Researcher: The target is an archaeal SWIM-type domain-containing protein. Its sequence is MVESTQKLDEVVELIKLKQKLDAKELESYRKIFGERLDKAIESVKKKRVKKYVFKPSGIVRWIVVGKHKEHIILPEIRFCTCEDSFRQMLDGKRPLCYHLIAQKIAEAIGKYEVIEEKDEMYRFLSIDW

The starting design is a 76-residue minibinder: NKLAYRIMLIFKKAYLEVLNQYSIKKLKRVFEKMEDEIYALLHEFKKKAEKDGSDENFRKLVKDFMEKFKSIIDNN

Backbone model:
Amino acid sequence: MVESTQKLDEVVELIKLKQKLDAKELESYRKIFGERLDKAIESVKKKRVKKYVFKPSGIVRWIVVGKHKEHIILPEIRFCTCEDSFRQMLDGKRPLCYHLIAQKIAEAIGKYEVIEEKDEMYRFLSIDW
Amino acid sequence: NKLAYRIMLIFKKAYLEVLNQYSIKKLKRVFEKMEDEIYALLHEFKKKAEKDGSDENFRKLVKDFMEKFKSIIDNN
């Protein structure tokens, strides 16, 4: 895999500083990430990134709402439950789906829904995750 | 194909069950330290699953993978 991790950090930092990409920047990074970048930006814009905070444990689970289901993100280990990510993992690749990109952007600019839940609810919510 | 899809669902569920047994702090440390070993284990799983695609073999391979995966996490 090309140095996509470094390029991801660059584009996220740029968005954090400027709150958006201009057309030239978007075209440049689209050459690296393809349509995943556009899908990620759209997902953040539409508030499809959610941060669940479970109490009292303080456990955090990031969720990105996709076309057909919600996907759990564990950004610390670059993990997403979507089909693309698992296929990439089994092919020996470090996963980078648009959900992972969306979570990074959403966190960087503070554009996500915060949902507080009781720890007891985790097992019920996670059935669909 | 369809078998690959069903295989992915079984693997994903088991994988998440393992991840949910550990704190994110522990998982972060292990993945930073043991990434190559984890991916080598994933590669081994995929190779064996491709060799014999039966449902019985696949379930055995998933169990074996998760035991080894947990061992990597527990020991690091």
């Amino acid at each position: 895999m090309v140095e996509s991790t470094q390029k991801l950090d660059e584009v996220v930092e740029l968005i954090k500083l400027k709150q958006k990409l201009d057309a030239k920047e978007l075209e440049s990074y689209r050459k690296i990430f393809g349509e995943r970048l556009d899908k990620a930006i759209e997902s953040v814009k539409k508030k499809r990134v959610k941060k669940y905070v479970f109490k009292p444990s303080g456990i955090v689970r990031w969720i990105v709402v996709g076309k057909h289901k919600e996907h759990i993100i564990l950004p610390e280990i670059r993990f997403c439950t979507c089909e693309d990510s698992f296929r990439q993992m089994l092919d020996g690749k470090r996963p980078l789906c648009y959900h992972l990109i969306a979570q990074k952007i959403a966190e960087a600019i503070g554009k996500y829904e915060v949902i507080e839940e009781k720890d007891e609810m985790y097992r019920f919510l996670s059935i669909d995750w | 194909n369809k078998l690959a899809y069903r295989i992915m669902l079984i693997f994903k569920k088991a994988y998440l069950e393992v991840l949910n047994q550990y704190s994110i702090k522990k998982l972060k440390r292990v993945f930073e330290k043991m990434e190559d070993e984890i991916y080598a284990l994933l590669h081994e799983f995929k190779k064996k699953a491709e060799k014999d695609g039966s449902d019985e073999n696949f379930r055995k391979l998933v169990k074996d993978f998760m035991e080894k995966f947990k061992s990597i996490i527990d020991n690091n």

What is the site like?

Modeller: Two binder helices cover a hydrophobic patch that includes the target's Ile77, Phe79, Phe86, Met89 and Leu90, bordered by charged residues. The binder positions we discuss are all below 50, and higher numbers belong to the target. None of these binders has been made or assayed, so structures and binding effects alike are predictions.

Researcher: What does the first candidate, F11M+Y15K+I24R, do?

Modeller: Predicted affinity falls sharply. In the starting design, Phe11 and Tyr15 cover target Phe86 and its neighbours, while Ile24 meets Leu74 and Glu76. The candidate cannot be placed reliably, so its contacts are unknown. Losing two rings and adding two charges plausibly spoils the hydrophobic face.

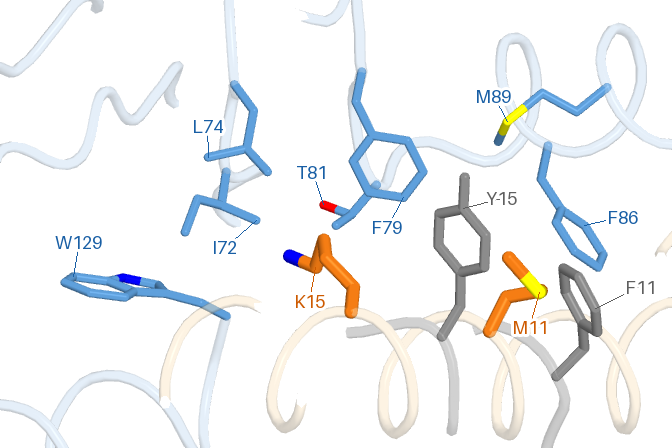
Y15K and F11M near target Phe79, Phe86 and Met89, with old side chains gray, new ones orange and target residues blue. Throughout, dashed lines are the polar contacts of just the one model drawn; a bond that most other predictions lack is treated as absent in the text.

Researcher: And L42R, in the second helix?

Modeller: Computed binding goes far down from the start. Arginine keeps leucine's contact with target Met89 and adds a hydrogen bond to the Lys93 backbone, but the binder shifts and its Tyr15 leaves Phe86. A long, charged side chain seems hard to accommodate here.

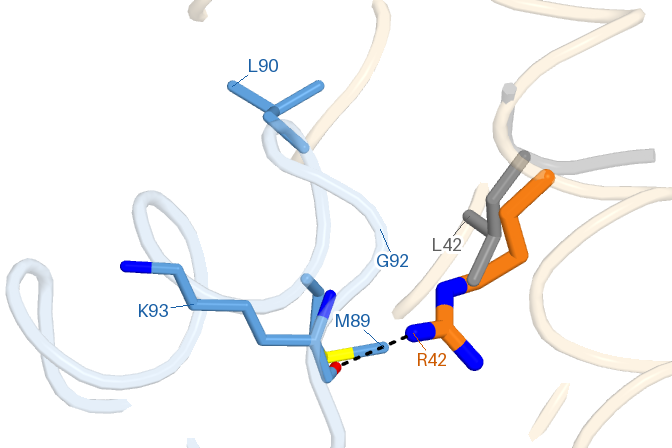
L42R beside target Met89, Leu90 and Lys93.

Researcher: What about N20D, in the first helix?

Modeller: Predicted affinity rises, making this the current lead. Aspartate preserves asparagine's hydrogen bond and packing with target Tyr122 and adds a salt bridge to Arg61. The likely benefit is a complementary charge with almost no change in shape.

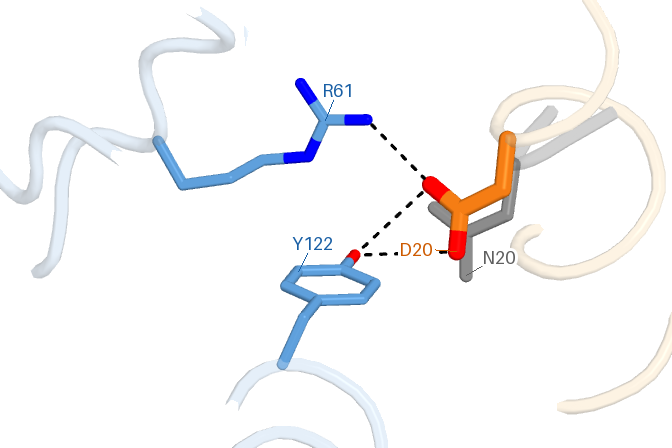
N20D with target Arg61 and Tyr122.

Researcher: Suppose K12R+Y15F+S23P is added to that.

Modeller: This is expected to be a stronger binder, and it becomes the current lead, retaining Asp20. Like lysine, Arg12 hydrogen-bonds to the target's Thr81 backbone, despite the positive Lys69 nearby. Phe15 keeps tyrosine's contacts with Phe79, Phe86 and Met89. Pro23 has no lasting target contact, though it may stiffen its loop. Elsewhere, binder Asp36 gains a salt bridge to Arg94, while Phe11 draws back from the target. No single change can take the credit.

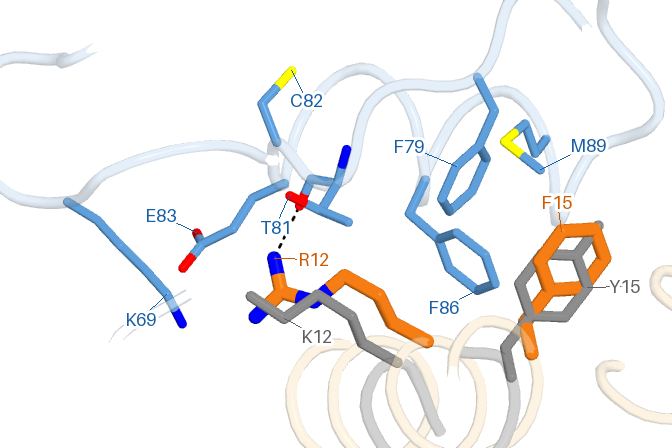
K12R and Y15F near target Lys69, Phe79, Thr81 and Phe86.

Researcher: Does I24V, in the second helix, matter?

Modeller: Computed binding is about level with the current lead, so Ile24 stays. The shorter valine still touches target Glu76 but no longer reaches Leu74, suggesting that this contact contributes little.

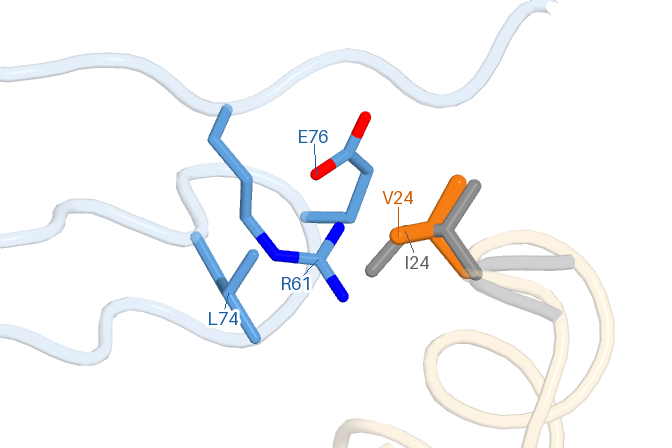
I24V beside target Leu74 and Glu76.

Researcher: How does F11D fare, in the first helix?

Modeller: Predicted affinity is much lower. Phe11 only grazes target Phe86 and Leu90 in the current lead, but aspartate puts a charge against Phe86, and binder Met8 and Leu42 each lose a hydrophobic contact. Stripping water from a carboxylate there is probably costly.

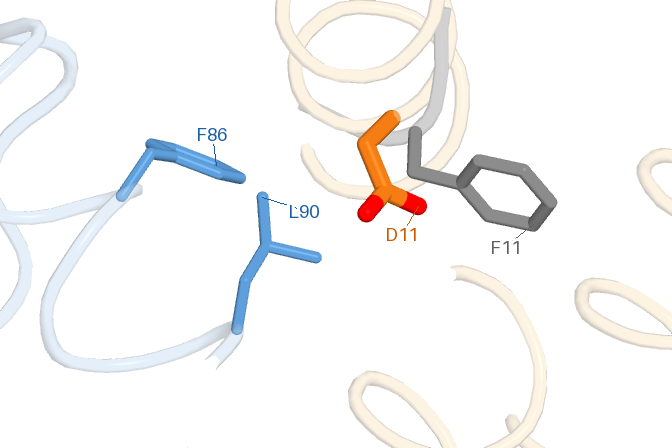
F11D with target Phe86 and Leu90.

Researcher: And next door, R12M?

Modeller: Computed binding goes down. Methionine still lies against target Thr81 and Phe86 and also reaches Phe79, but its side chain cannot donate arginine's hydrogen bond to the Thr81 backbone. Extra packing apparently does not replace that bond.

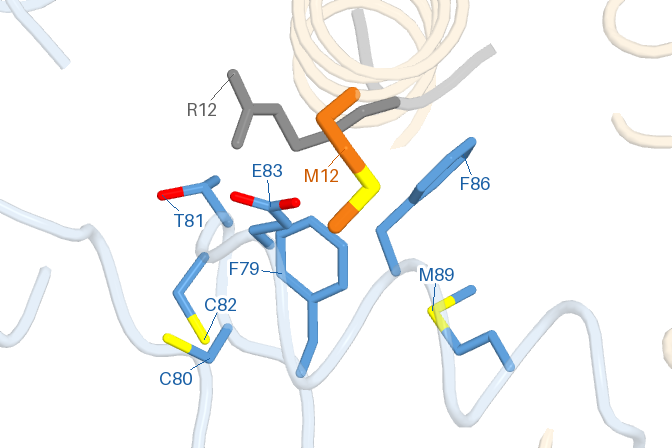
R12M among target Phe79, Thr81 and Phe86.

Researcher: What comes of M34E, in the second helix?

Modeller: Predicted affinity is essentially unchanged, and the change is not kept. Neither side chain has a persistent contact with the target, which may be why the charge is tolerated.

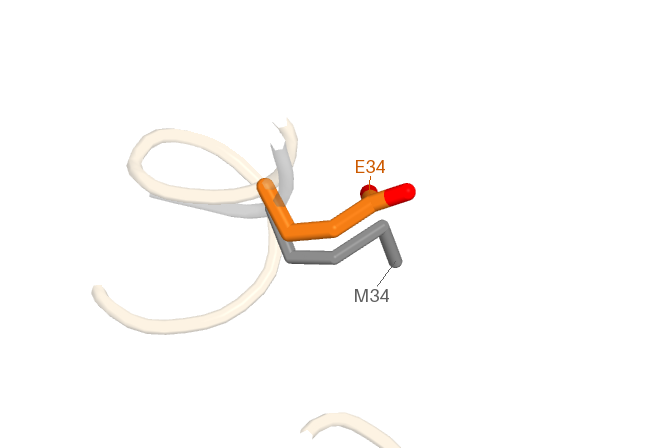
M34E, with no target residue near enough to draw.

Researcher: What about I7M+D20N+F31V?

Modeller: That candidate is expected to be a weaker binder. Met7 gains packing against target Phe86 and Leu90, and Val31 keeps the Ile77 contact. Asn20, however, trades the Arg61 salt bridge for a hydrogen bond and loses Tyr122. This fits a preference for aspartate, although the other changes may contribute.

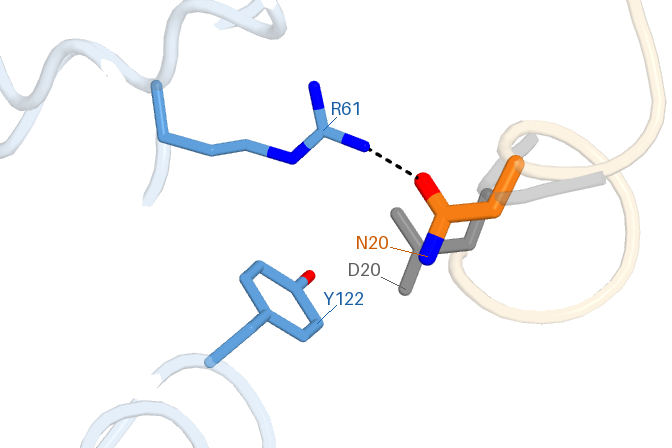
D20N with target Arg61 and Tyr122.

Researcher: How does L19F+E35T+L42K compare with the current lead?

Modeller: Its predicted affinity is far lower. Phe19 meets the same target residues as leucine: Leu74, Ile77 and Phe79. Thr35 gives up the salt bridge to Arg94, and Lys42 exchanges packing on Phe86, Met89 and Leu90 for a hydrogen bond to the Met89 backbone. Either loss could matter, and the second recalls the trouble with arginine at 42.

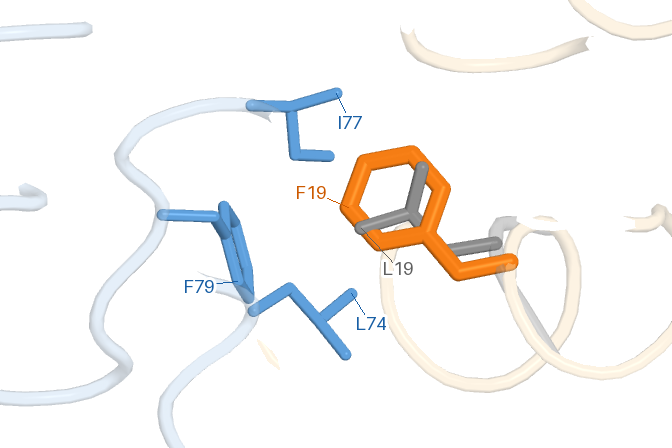
L19F against target Leu74, Ile77 and Phe79.

Researcher: And F15L+I24V+Y39I?

Modeller: Computed binding goes down steeply. Leu15 loses target Met89, and Ile39 touches only Gly92, where tyrosine spans Met89, Lys93 and Arg94. Val24 again loses Leu74, but since it is neutral alone, removing the two aromatic rings is the likelier cause.

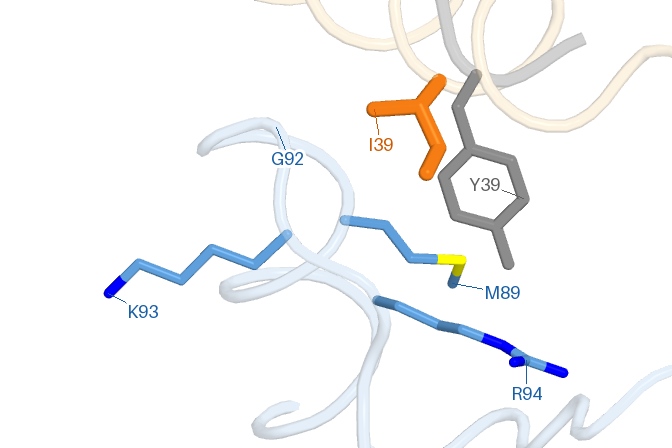
Y39I near target Met89, Gly92, Lys93 and Arg94.

Researcher: What does K28Y do, in the second helix?

Modeller: It leaves predicted affinity about where it is, so the current lead stands. Tyrosine rests against target Glu76 just as lysine does, which suggests the positive charge is dispensable.

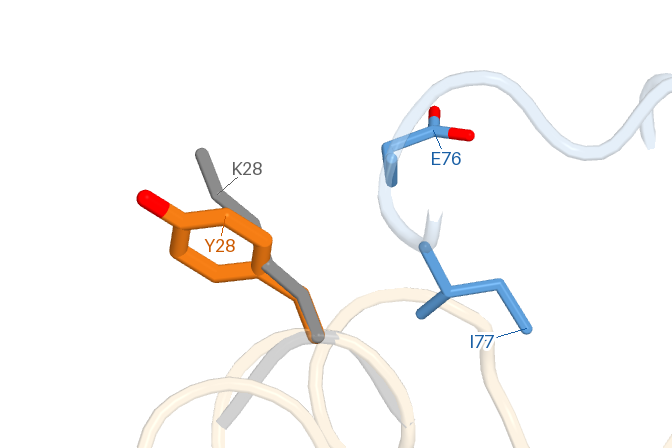
K28Y beside target Glu76 and Ile77.

Researcher: And tyrosine in the first helix, with D20Y?

Modeller: Predicted affinity falls. The ring lies against target Arg61, but both the salt bridge and the hydrogen bond to Tyr122 disappear. Bulk seems a poor substitute for a small acid that engages both partners.

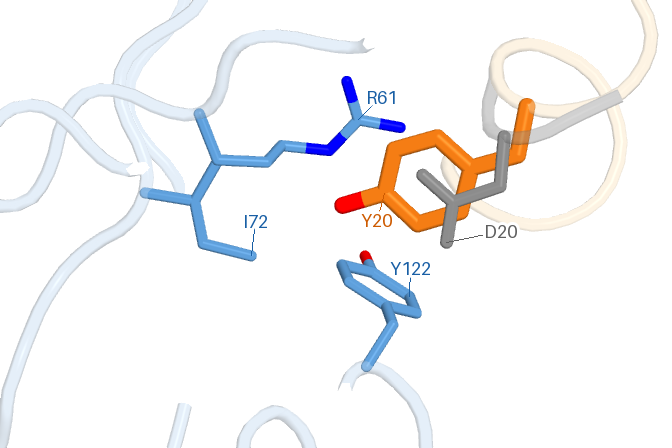
D20Y with target Arg61, Ile72 and Tyr122.

Researcher: How about K28V?

Modeller: Computed binding holds roughly steady, and Lys28 is retained. Valine also touches target Glu76. With lysine, tyrosine and valine performing alike, this position looks permissive.

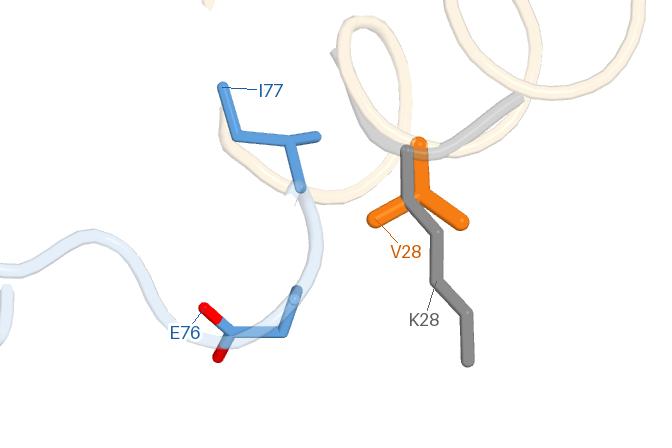
K28V near target Glu76 and Ile77.

Researcher: What happens with Y39S?

Modeller: A weaker binder is expected. Serine has no stable hold on the target, so tyrosine's packing with Met89, Lys93 and Arg94 is gone, as is the salt bridge from binder Asp36 to Arg94. The large ring probably both covers this stretch of the target and helps position Arg94.

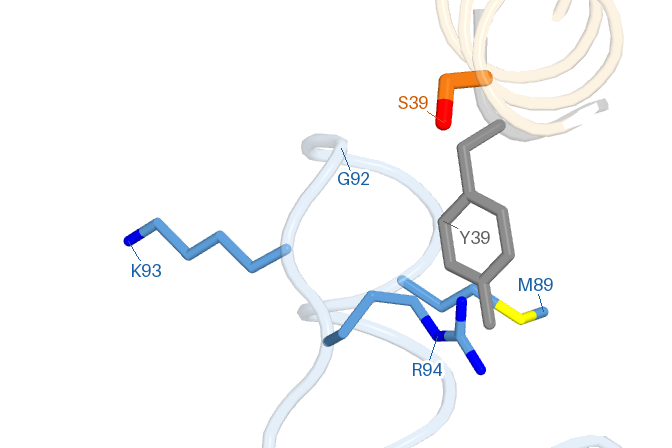
Y39S facing target Met89, Lys93 and Arg94.

Researcher: Back in the first helix, what of R12Y?

Modeller: Predicted affinity falls a long way. Tyrosine adds packing on target Phe79 and Met89 and hydrogen bonds to the backbone of Cys80, Cys82 and Phe86. Yet the Thr81 bond is lost, and binder Phe15 comes off Phe86 and Met89. The new ring may be competing with Phe15 for the same surface.

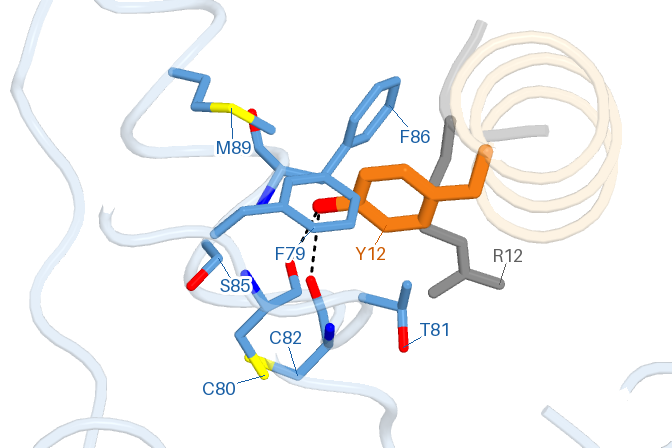
R12Y among target Phe79, Thr81, Cys82, Phe86 and Met89.

Researcher: And R12I+L19K+E35Y?

Modeller: Computed binding is far below that of the current lead. Ile12 lacks the bond to target Thr81. Lys19 pairs with Glu76, but leaves Ile77 and Phe79 and approaches the positive Arg61. Tyr35 makes new contacts at the expense of the Arg94 salt bridge. The whole binder shifts, so the effects cannot be separated.

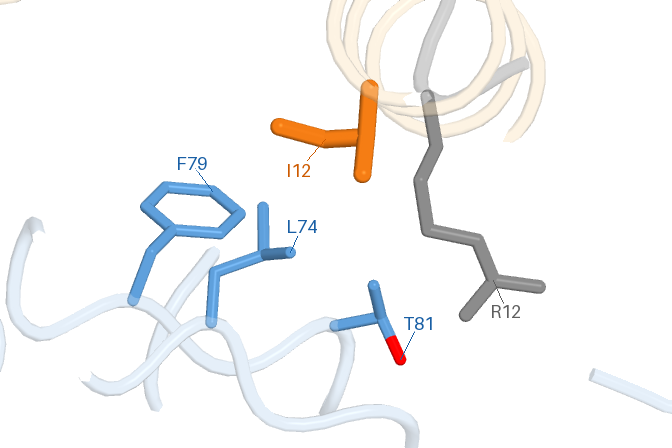
R12I near target Leu74, Phe79 and Thr81, with the old binder overlaid on the new pose.

Researcher: What does L27R+K28E+D36N give, all in the second helix?

Modeller: Predicted affinity is lower. Arg27 forms a salt bridge with target Glu76, where leucine only brushes Ile77. Meanwhile Glu28 has little contact with Glu76, Asn36 loses the Arg94 salt bridge, and binder Leu19 slips off Leu74 and Ile77. The new charge pair apparently cannot offset those losses.

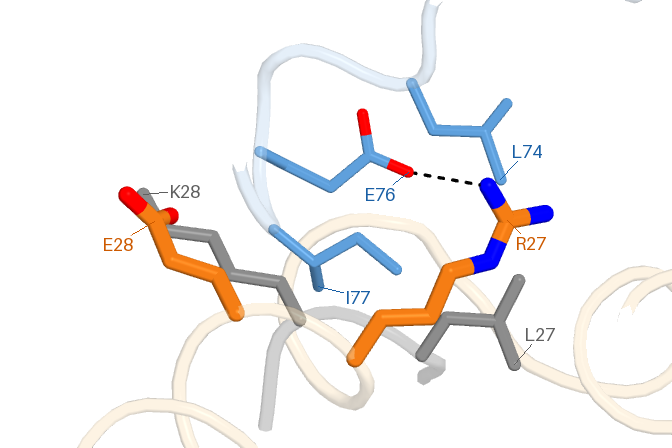
L27R and K28E beside target Leu74, Glu76 and Ile77.

Researcher: And F15W+L19K+L42V?

Modeller: Computed binding goes down. Trp15 keeps phenylalanine's partners, but Lys19 retains only target Phe79, and Val42 only Leu90. Binder Asp20 also loses its salt bridge to Arg61. Thinner hydrophobic coverage is a plausible cause, though none of these changes is seen alone.

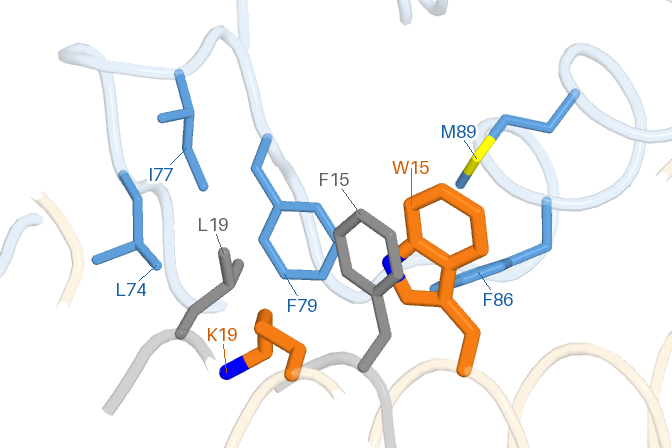
F15W and L19K near target Leu74, Ile77, Phe79, Phe86 and Met89.

Researcher: Which design comes out best overall?

Modeller: The one carrying K12R+Y15F+N20D+S23P, with higher predicted affinity than the start and a confidently modelled interface. Its sequence is NKLAYRIMLIFRKAFLEVLDQYPIKKLKRVFEKMEDEIYALLHEFKKKAEKDGSDENFRKLVKDFMEKFKSIIDNN

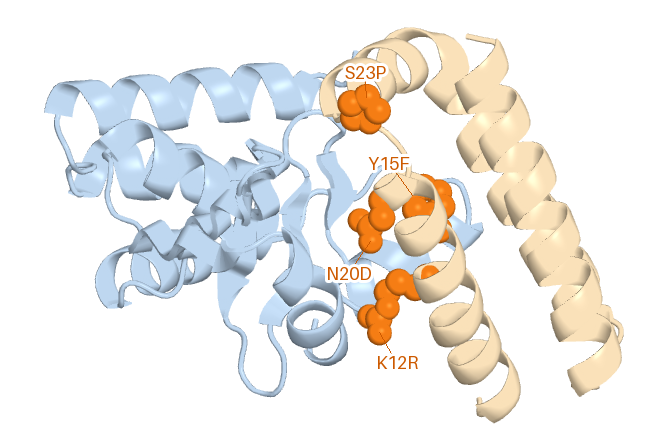
The final complex, with the target pale blue, the binder pale orange and side chains that differ from the start as orange spheres.

Researcher: So what does this target want from a binder?

Modeller: The predictions favor a hydrophobic centre: an aromatic ring at binder position 15 over target Phe79, Phe86 and Met89, flanked by leucines at 19 and 42. The evidence for 15 and 19 comes only from combined changes. Around that centre, they favor aspartate at 20 for Arg61 and Tyr122, arginine at 12 for the Thr81 backbone, and tyrosine at 39 against Met89, Lys93 and Arg94. Acids at 35 and 36 probably help by pairing with Arg94.

Binder positions 24, 28 and 34 tolerate the single changes tried. The predictions argue against charge beside the hydrophobic patch, as with Asp11 or Arg42, against shrinking Tyr39, and against trading the polar bonds at 12 and 20 for packing.